# Fitting a minibinder to a Hyphomicrobiales acetyltransferase

A phenylalanine marks this site, set in a target helix between a stretch of small side chains and a group of polar strand residues. The target is a ribosomal protein N-acetylase from Hyphomicrobiales, and the binder is a helical protein of 91 residues.

Target sequence: MSIELRDASLSDLAGCHRCLDDVAREGRWLSRLGAPPLERYTAFVAGLREANAPQVVAVDREVVGWCDIAPDASPVRAHVGSLGMGLIASHRGQGLGQRLLTLALERARQRGLERIELSVLHDNAPARALYERLGFQIEGRRRRDWKRDGLYRDSILMALDLGAG

Starting binder: SDEEFEKFKKVSKIARKYGARPSALQKVAEKYADKTPEEIEELAKKEKDPETKRALKALAEVVKFLGGGEAVRKNMSRMEGVDDIQKFFRN

This is the structural model for those sequences.
């Protein structure tokens, strides 16, 4: 079965929002239990498109995964992109995350970004392993960064150096 | 709608023009969206904090584009948490 990996178009907006909502509602991988309201997500996407930011999708009849890299707005950080990605549960463990991330990083190099950073929950072992395989390195740990139902989770700060353009 | 999307793009473009983070722009809009662009530009001239200064410059142009303070506050409420979306949905 061939899964399509491509740049997102505006017609993908609703599908990406549903995919994000699906992953968030699992309550395990993301800090929120649902996607932001659609209009707030739409504003985020409008910002990505204004910035010519990488936004890629994995499609199997419908959107099953996303990766976006948002360039920082601050003038002294304009070389930096902030990464977010996810896959719905049915499409994990098949190498799709690596393919999706590889395409997004390719777009980030084309966009002229020099550093990609992210945070990931300390106990998200699959995501951490993926990022390490792609060359991301740990730069720090925010202890007790998230709290839910009396349980704390840390964030691991990671970055990838794409080099000066 | 296409019209609302283009408004978000233009506000985003204005923010980038001045190097203003969406969260900083939202903060100054909460305080000053009812002021005229000229009044906001004067506030920016006096502001010592570089990030707040850039946000005030951006706000003045956003007020020119969207009109009165109600329109600005409505737009900013729809953008609440935009620069935090990836923090909450990374992984």
């Amino acid at each position: 079965m061939s899964i399509e990996l491509r740049d997102a178009s505006l017609s993908d907006l609703a599908g990406c929002h549903r995919c994000l909502d699906d992953v968030a509602r699992e309550g395990r991988w993301l800090s929120r239990l649902g996607a932001p309201p659609l209009e707030r997500y739409t504003a985020f996407v409008a910002g990505l498109r204004e910035a010519n930011a990488p936004q890629v999708v994995a499609v199997d009849r419908e959107v099953v995964g996303w990766c976006d890299i948002a360039p920082d707005a601050s003038p002294v950080r304009a070389h930096v992109g902030s990464l977010g990605m996810g896959l719905i549960a049915s499409h994990r463990g098949q190498g799709l995350g690596q393919r999706l991330l590889t395409l997004a990083l390719e777009r980030a190099r084309q966009r002229g970004l020099e550093r990609i950073e992210l945070s990931v929950l300390h106990d998200n072992a699959p995501a951490r392993a993926l990022y390490e395989r792609l060359g991301f390195q740990i730069e720090g740990r925010r202890r007790r960064d998230w709290k839910r139902d009396g349980l704390y989770r840390d964030s691991i700060l990671m970055a990838l150096d794409l080099g000066a353009g | 709608s296409d019209e609302e999307f283009e408004k978000f793009k233009k506000v985003s473009k204005i923010a980038r023009k001045y190097g203003a983070r969406p969260s900083a722009l939202q903060k100054v809009a909460e305080k000053y969206a009812d002021k005229t662009p000229e009044e906001i530009e004067e506030l920016a001239k006096k502001e010592k904090d570089p990030e707040t200064k850039r946000a005030l410059k951006a706000l003045a142009e956003v007020v020119k584009f969207l009109g009165g303070g109600e329109a600005v506050r409505k737009n900013m409420s729809r953008m609440e948490g935009v620069d935090d979306i990836q923090k909450f949905f990374r992984n």

Every structure and effect here is computed, and no binding has been measured. Each mutant carries replacements in the binder and is compared with the template, the best design so far.

## F5D, K13D, R21L and R78A

Q: Binder F5 lies against target L10, T42, V45, A46 and R49. Binder K13 touches target E50, while R21 and R78 form salt bridges to target D72 and E39. What does replacing all four do?

A: The mutant is a far poorer predicted binder, with no reliable placement. Charge on a greasy patch and lost salt bridges may both contribute.

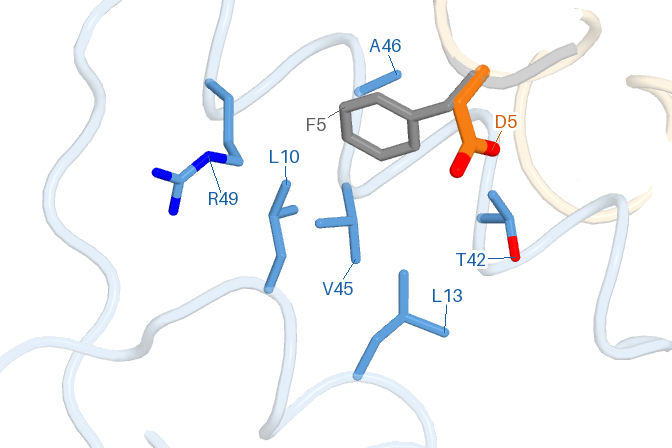
F5D overlaid on the template's pose, with the old side chain gray, the new one orange, and target residues including L10 and V45 blue. Here and below, any dashes link polar atoms that lie close in one sampled model; the text goes by what most predictions agree on, which may be fewer bonds.

## F8W, R78Y, R90A and N91V

Q: Binder F8 touches target T42 and A43, R78 pairs with target E39, R90 hydrogen-bonds to target S82, and N91 only grazes the surface. How do these replacements fare?

A: They give a much poorer predicted binder. Its position is too uncertain for contacts to explain why.

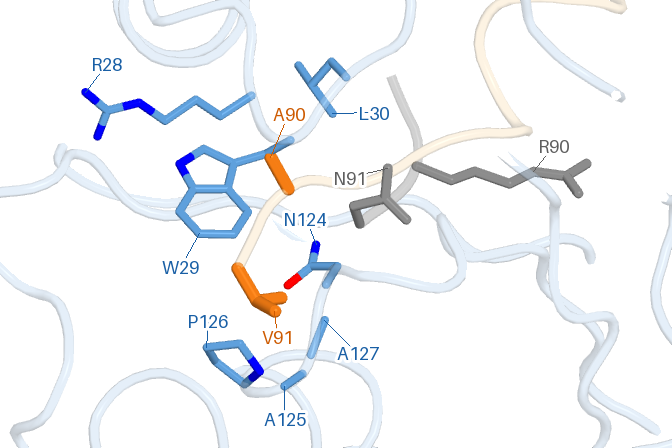
N91V and R90A overlaid on the template's pose, near target W29, L30 and N124.

## S12F

Q: Binder S12, in helix 1, touches target E50. What happens with phenylalanine here?

A: This is a better predicted binder and becomes the template. The ring also reaches target A43 and G47, whose small size probably leaves room for it.

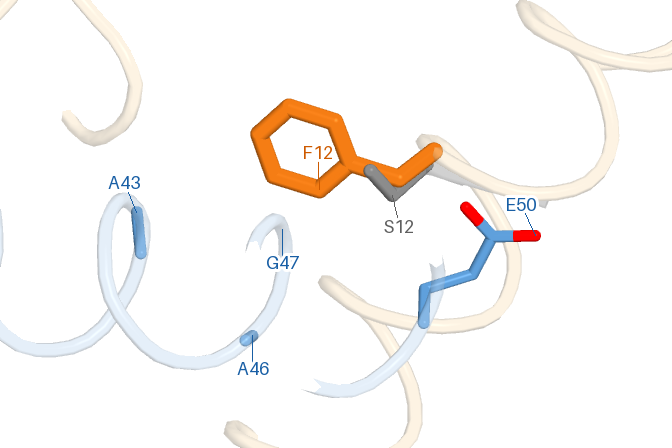
S12F beside target A43, A46, G47 and E50.

## F5L

Q: Binder F5, also in helix 1, spans target L10, T42, V45, A46 and R49. How does leucine compare?

A: Leucine makes a poorer predicted binder. It loses target V45 and R49, suggesting that the patch needs the ring's reach as well as its hydrophobicity.

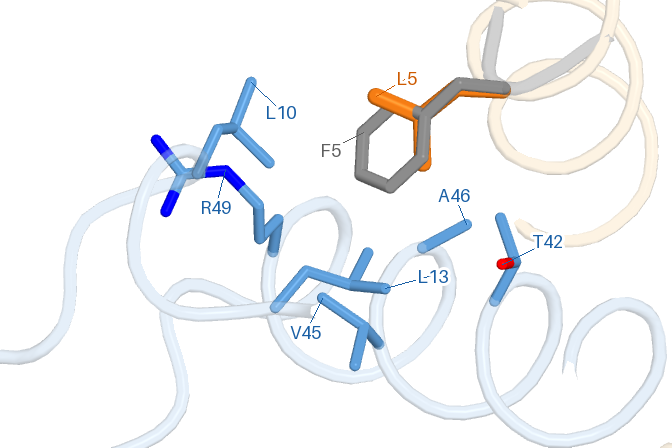
F5L among target L10, T42, V45, A46 and R49.

## F8L and R78K

Q: Binder F8 now rests on target A43, and R78, in helix 5, forms a salt bridge to target E39. What follows when both shrink?

A: A better predicted binder results, and both replacements enter the template. Each keeps its neighbour, the salt bridge disappears, and binder F12 gains target A46. Leucine may let that ring settle, but neither replacement is tested alone.

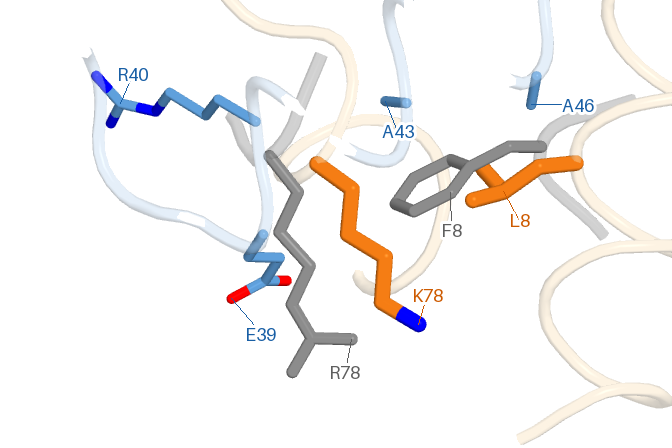
R78K and F8L with target E39, R40, A43 and A46.

## F88Q

Q: Binder F88, in helix 6, leans on target R32. What does a polar amide change?

A: The mutant is a comparable predicted binder, so the template stays. Q88 still touches target R32 and its backbone hydrogen-bonds to target S31, so the ring seems dispensable.

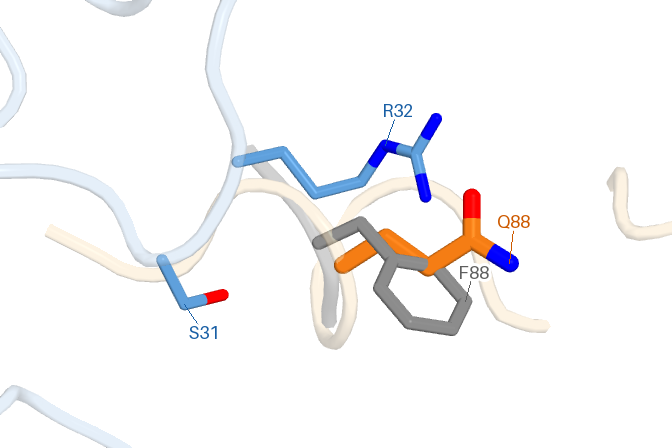
F88Q beside target S31 and R32.

## K64E

Q: Binder K64, in helix 4, has no lasting contact with the target. What does reversing its charge do?

A: Predicted binding is essentially unchanged, and K64 stays. Glutamate finds no steady partner either, which likely explains the indifference.

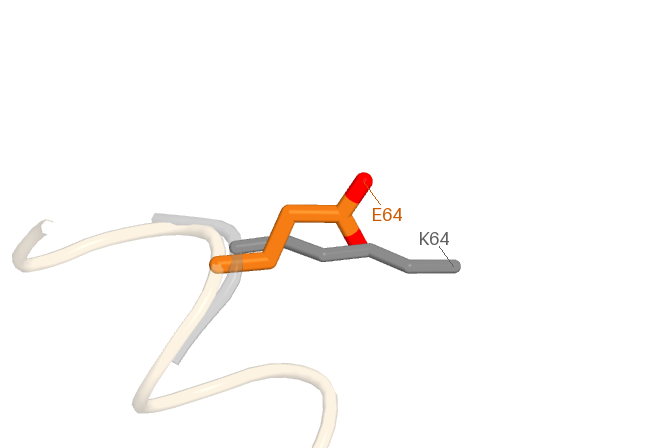
K64E, with no target residue near enough to draw.

## L8E, K13R, K78R and Q86G

Q: Binder L8, K13 and K78 touch target A43, E50 and E39, respectively. Q86, in helix 6, meets target F44 and hydrogen-bonds to target D68 and S82. How does this mutant compare?

A: It is a far poorer predicted binder. Glycine loses those hydrogen bonds, E8 puts charge against target A43 and A46, and R78 only brushes the surface; R13 keeps target E50. The lost bonds are a plausible cause, though not an isolated one.

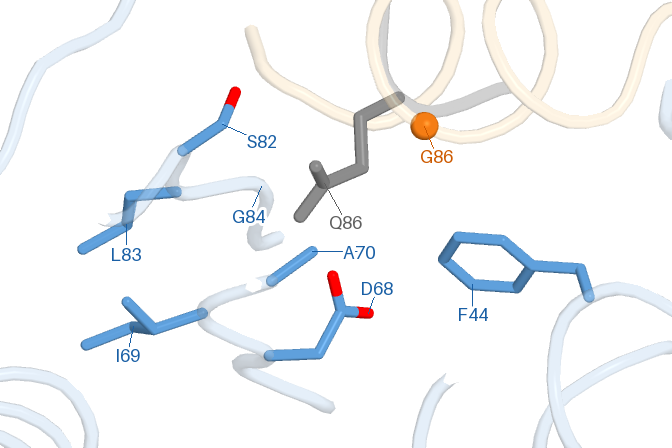
Q86G near target F44, D68 and S82.

## K78H

Q: Binder K78 lies against target E39. What is the effect of histidine?

A: The result is a poorer predicted binder. Contact with target E39 persists, so contacts say little; perhaps a mostly neutral histidine complements the acid less well.

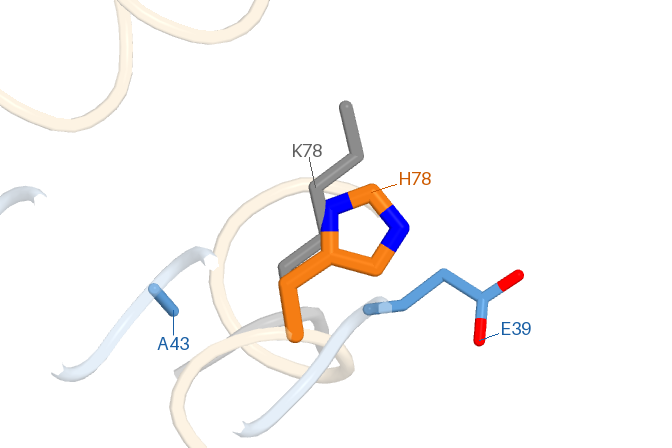
K78H beside target E39 and A43.

## R16H, A20F, Q86I and N91F

Q: Binder R16 pairs with target E50, and A20 skims target A73. Q86 hydrogen-bonds to target D68 and S82, and the backbone of N91 to target N124. What do these replacements yield?

A: They yield a much poorer predicted binder. H16 trades the salt bridge for a hydrogen bond, and F20 finds no steady partner. I86 touches target F44 and L83, and F91 target M85 and R92, both without hydrogen bonds. The combined polar losses may be responsible.

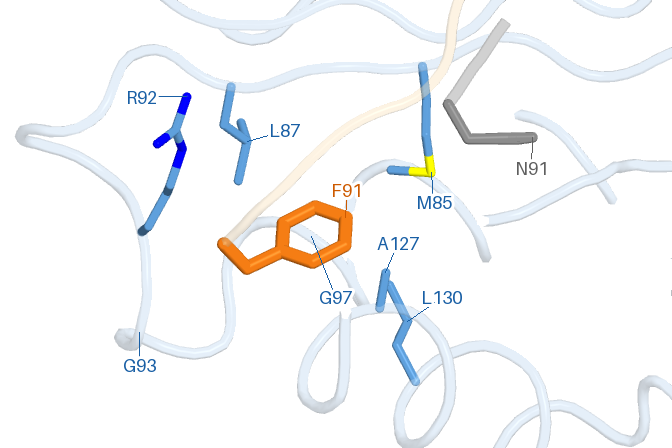
N91F near target M85, L87 and R92, with the old binder overlaid on the new pose.

## I85Y

Q: Binder I85, in helix 6, sits against target P36, R40 and F44. How does tyrosine fare?

A: It is neither a better nor a poorer predicted binder, and I85 stays. Tyrosine keeps target P36 and F44 and exchanges R40 for Y41, suggesting room for a ring.

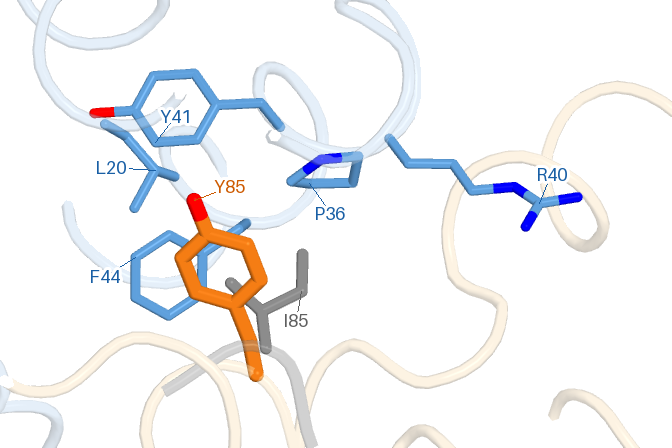
I85Y among target P36, R40, Y41 and F44.

## A15L, N75M, S77E and Q86R

Q: Binder A15 and N75 lack steady target contacts, S77 grazes target R40, and Q86 hydrogen-bonds to target D68 and S82. What happens when all four change?

A: The mutant is a better predicted binder and becomes the template. R86 keeps hydrogen bonds to both partners and adds a salt bridge with target D68, while the other replacements gain no contacts. Arginine is thus the likeliest contributor, although its effect is not isolated.

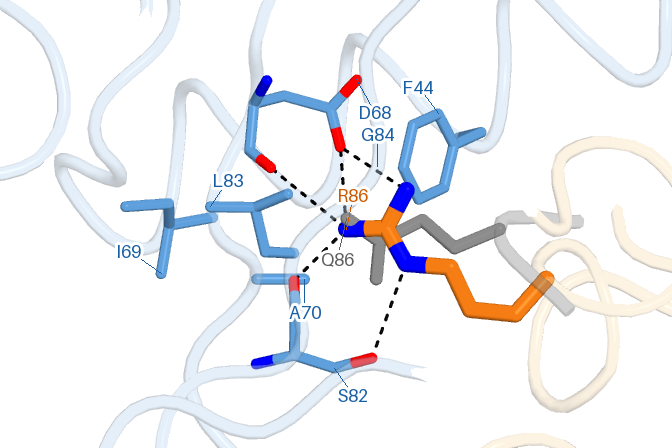
Q86R near target F44, D68, S82 and L83.

## F89W and R90V

Q: Binder F89 touches target L20 and F44. R90, in the tail, hydrogen-bonds to target S119 and pairs with target D145, close to the like charge of target R142. How do tryptophan and valine compare?

A: They give a similar predicted binder and are not kept. W89 reaches target L30, P36 and Y41, and V90 reaches target V120 and L121. New nonpolar contact may offset the lost polar bonds.

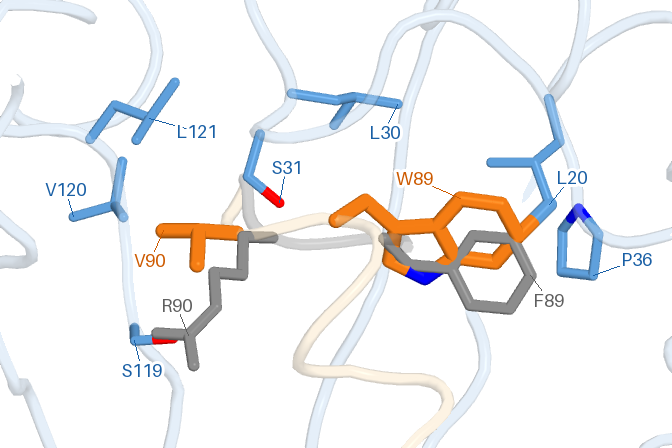
R90V and F89W with target L20, L30, P36, V120 and L121.

## K9I

Q: Binder K9, in helix 1, rests on target A46. What does isoleucine do?

A: Predicted binding holds about level, and K9 stays. Isoleucine touches target A46 and E50, so the positive charge appears unnecessary.

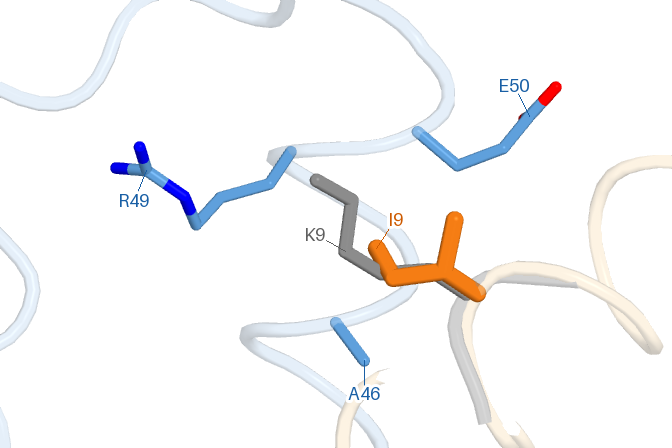
K9I beside target A46, R49 and E50.

## K78R, I85E, R86D and K87A

Q: Binder K78 touches target E39, I85 covers target P36 and F44, R86 pairs with target D68, and the backbone of K87 bonds to target S31. What follows from these replacements?

A: A far poorer predicted binder emerges. E85 and D86 shift beside target E117 and D145, acid against acid; R78 makes only glancing contact, and the backbone of A87 bonds to target R32. The new acids probably suit neither the nonpolar patch nor target D68, displacing helix 6.

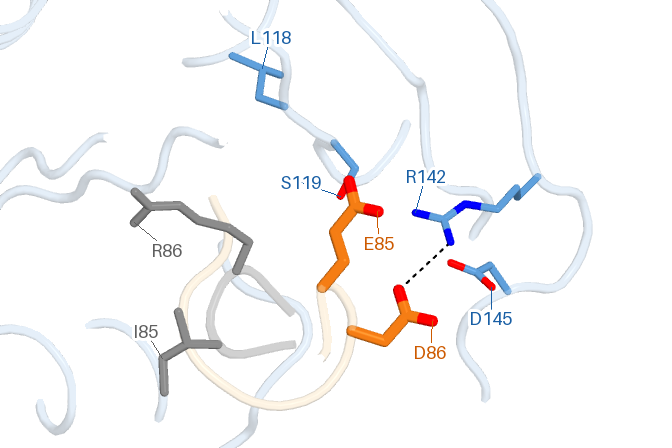
R86D and I85E near target S119, R142 and D145, with the old binder overlaid on the new pose.

## F8L, S12F, A15L, N75M, S77E, R78K and Q86R together

The best design carries these replacements and is a far better predicted binder than the start, with a confidently modelled interface.

Final binder: SDEEFEKLKKVFKILRKYGARPSALQKVAEKYADKTPEEIEELAKKEKDPETKRALKALAEVVKFLGGGEAVRKMMEKMEGVDDIRKFFRN

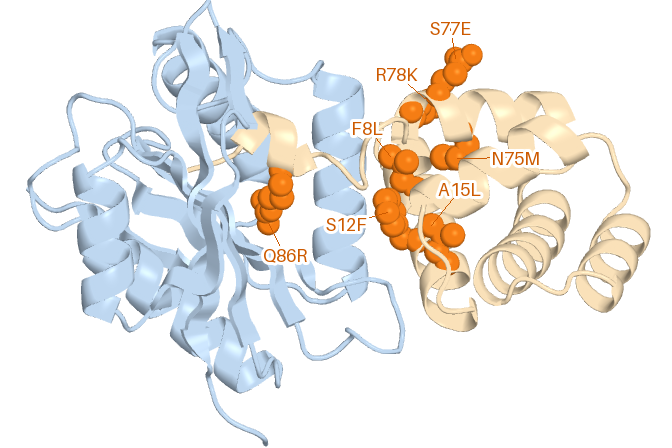
The final complex, with the target pale blue, the binder pale orange and the replaced side chains as orange spheres.

On binder helix 1, the predictions favor phenylalanine at position 5, over target L10 and V45, and at 12, over target A43 and G47. Single replacements support both. Leucine at 8 has support only alongside lysine at 78, which outperforms histidine beside target E39.

On helix 6, they favor hydrophobic side chains at 85 and 89, around target L20, P36 and F44, and a long hydrogen-bond donor at 86, apparently best arginine, facing target D68 and S82. Binder positions 9, 64 and 88 tolerate the replacements tried.

The predictions argue against shrinking binder F5 and, on evidence from combined replacements only, against acids at 5, 8, 85 or 86 and against stripping position 86 of its hydrogen bonds.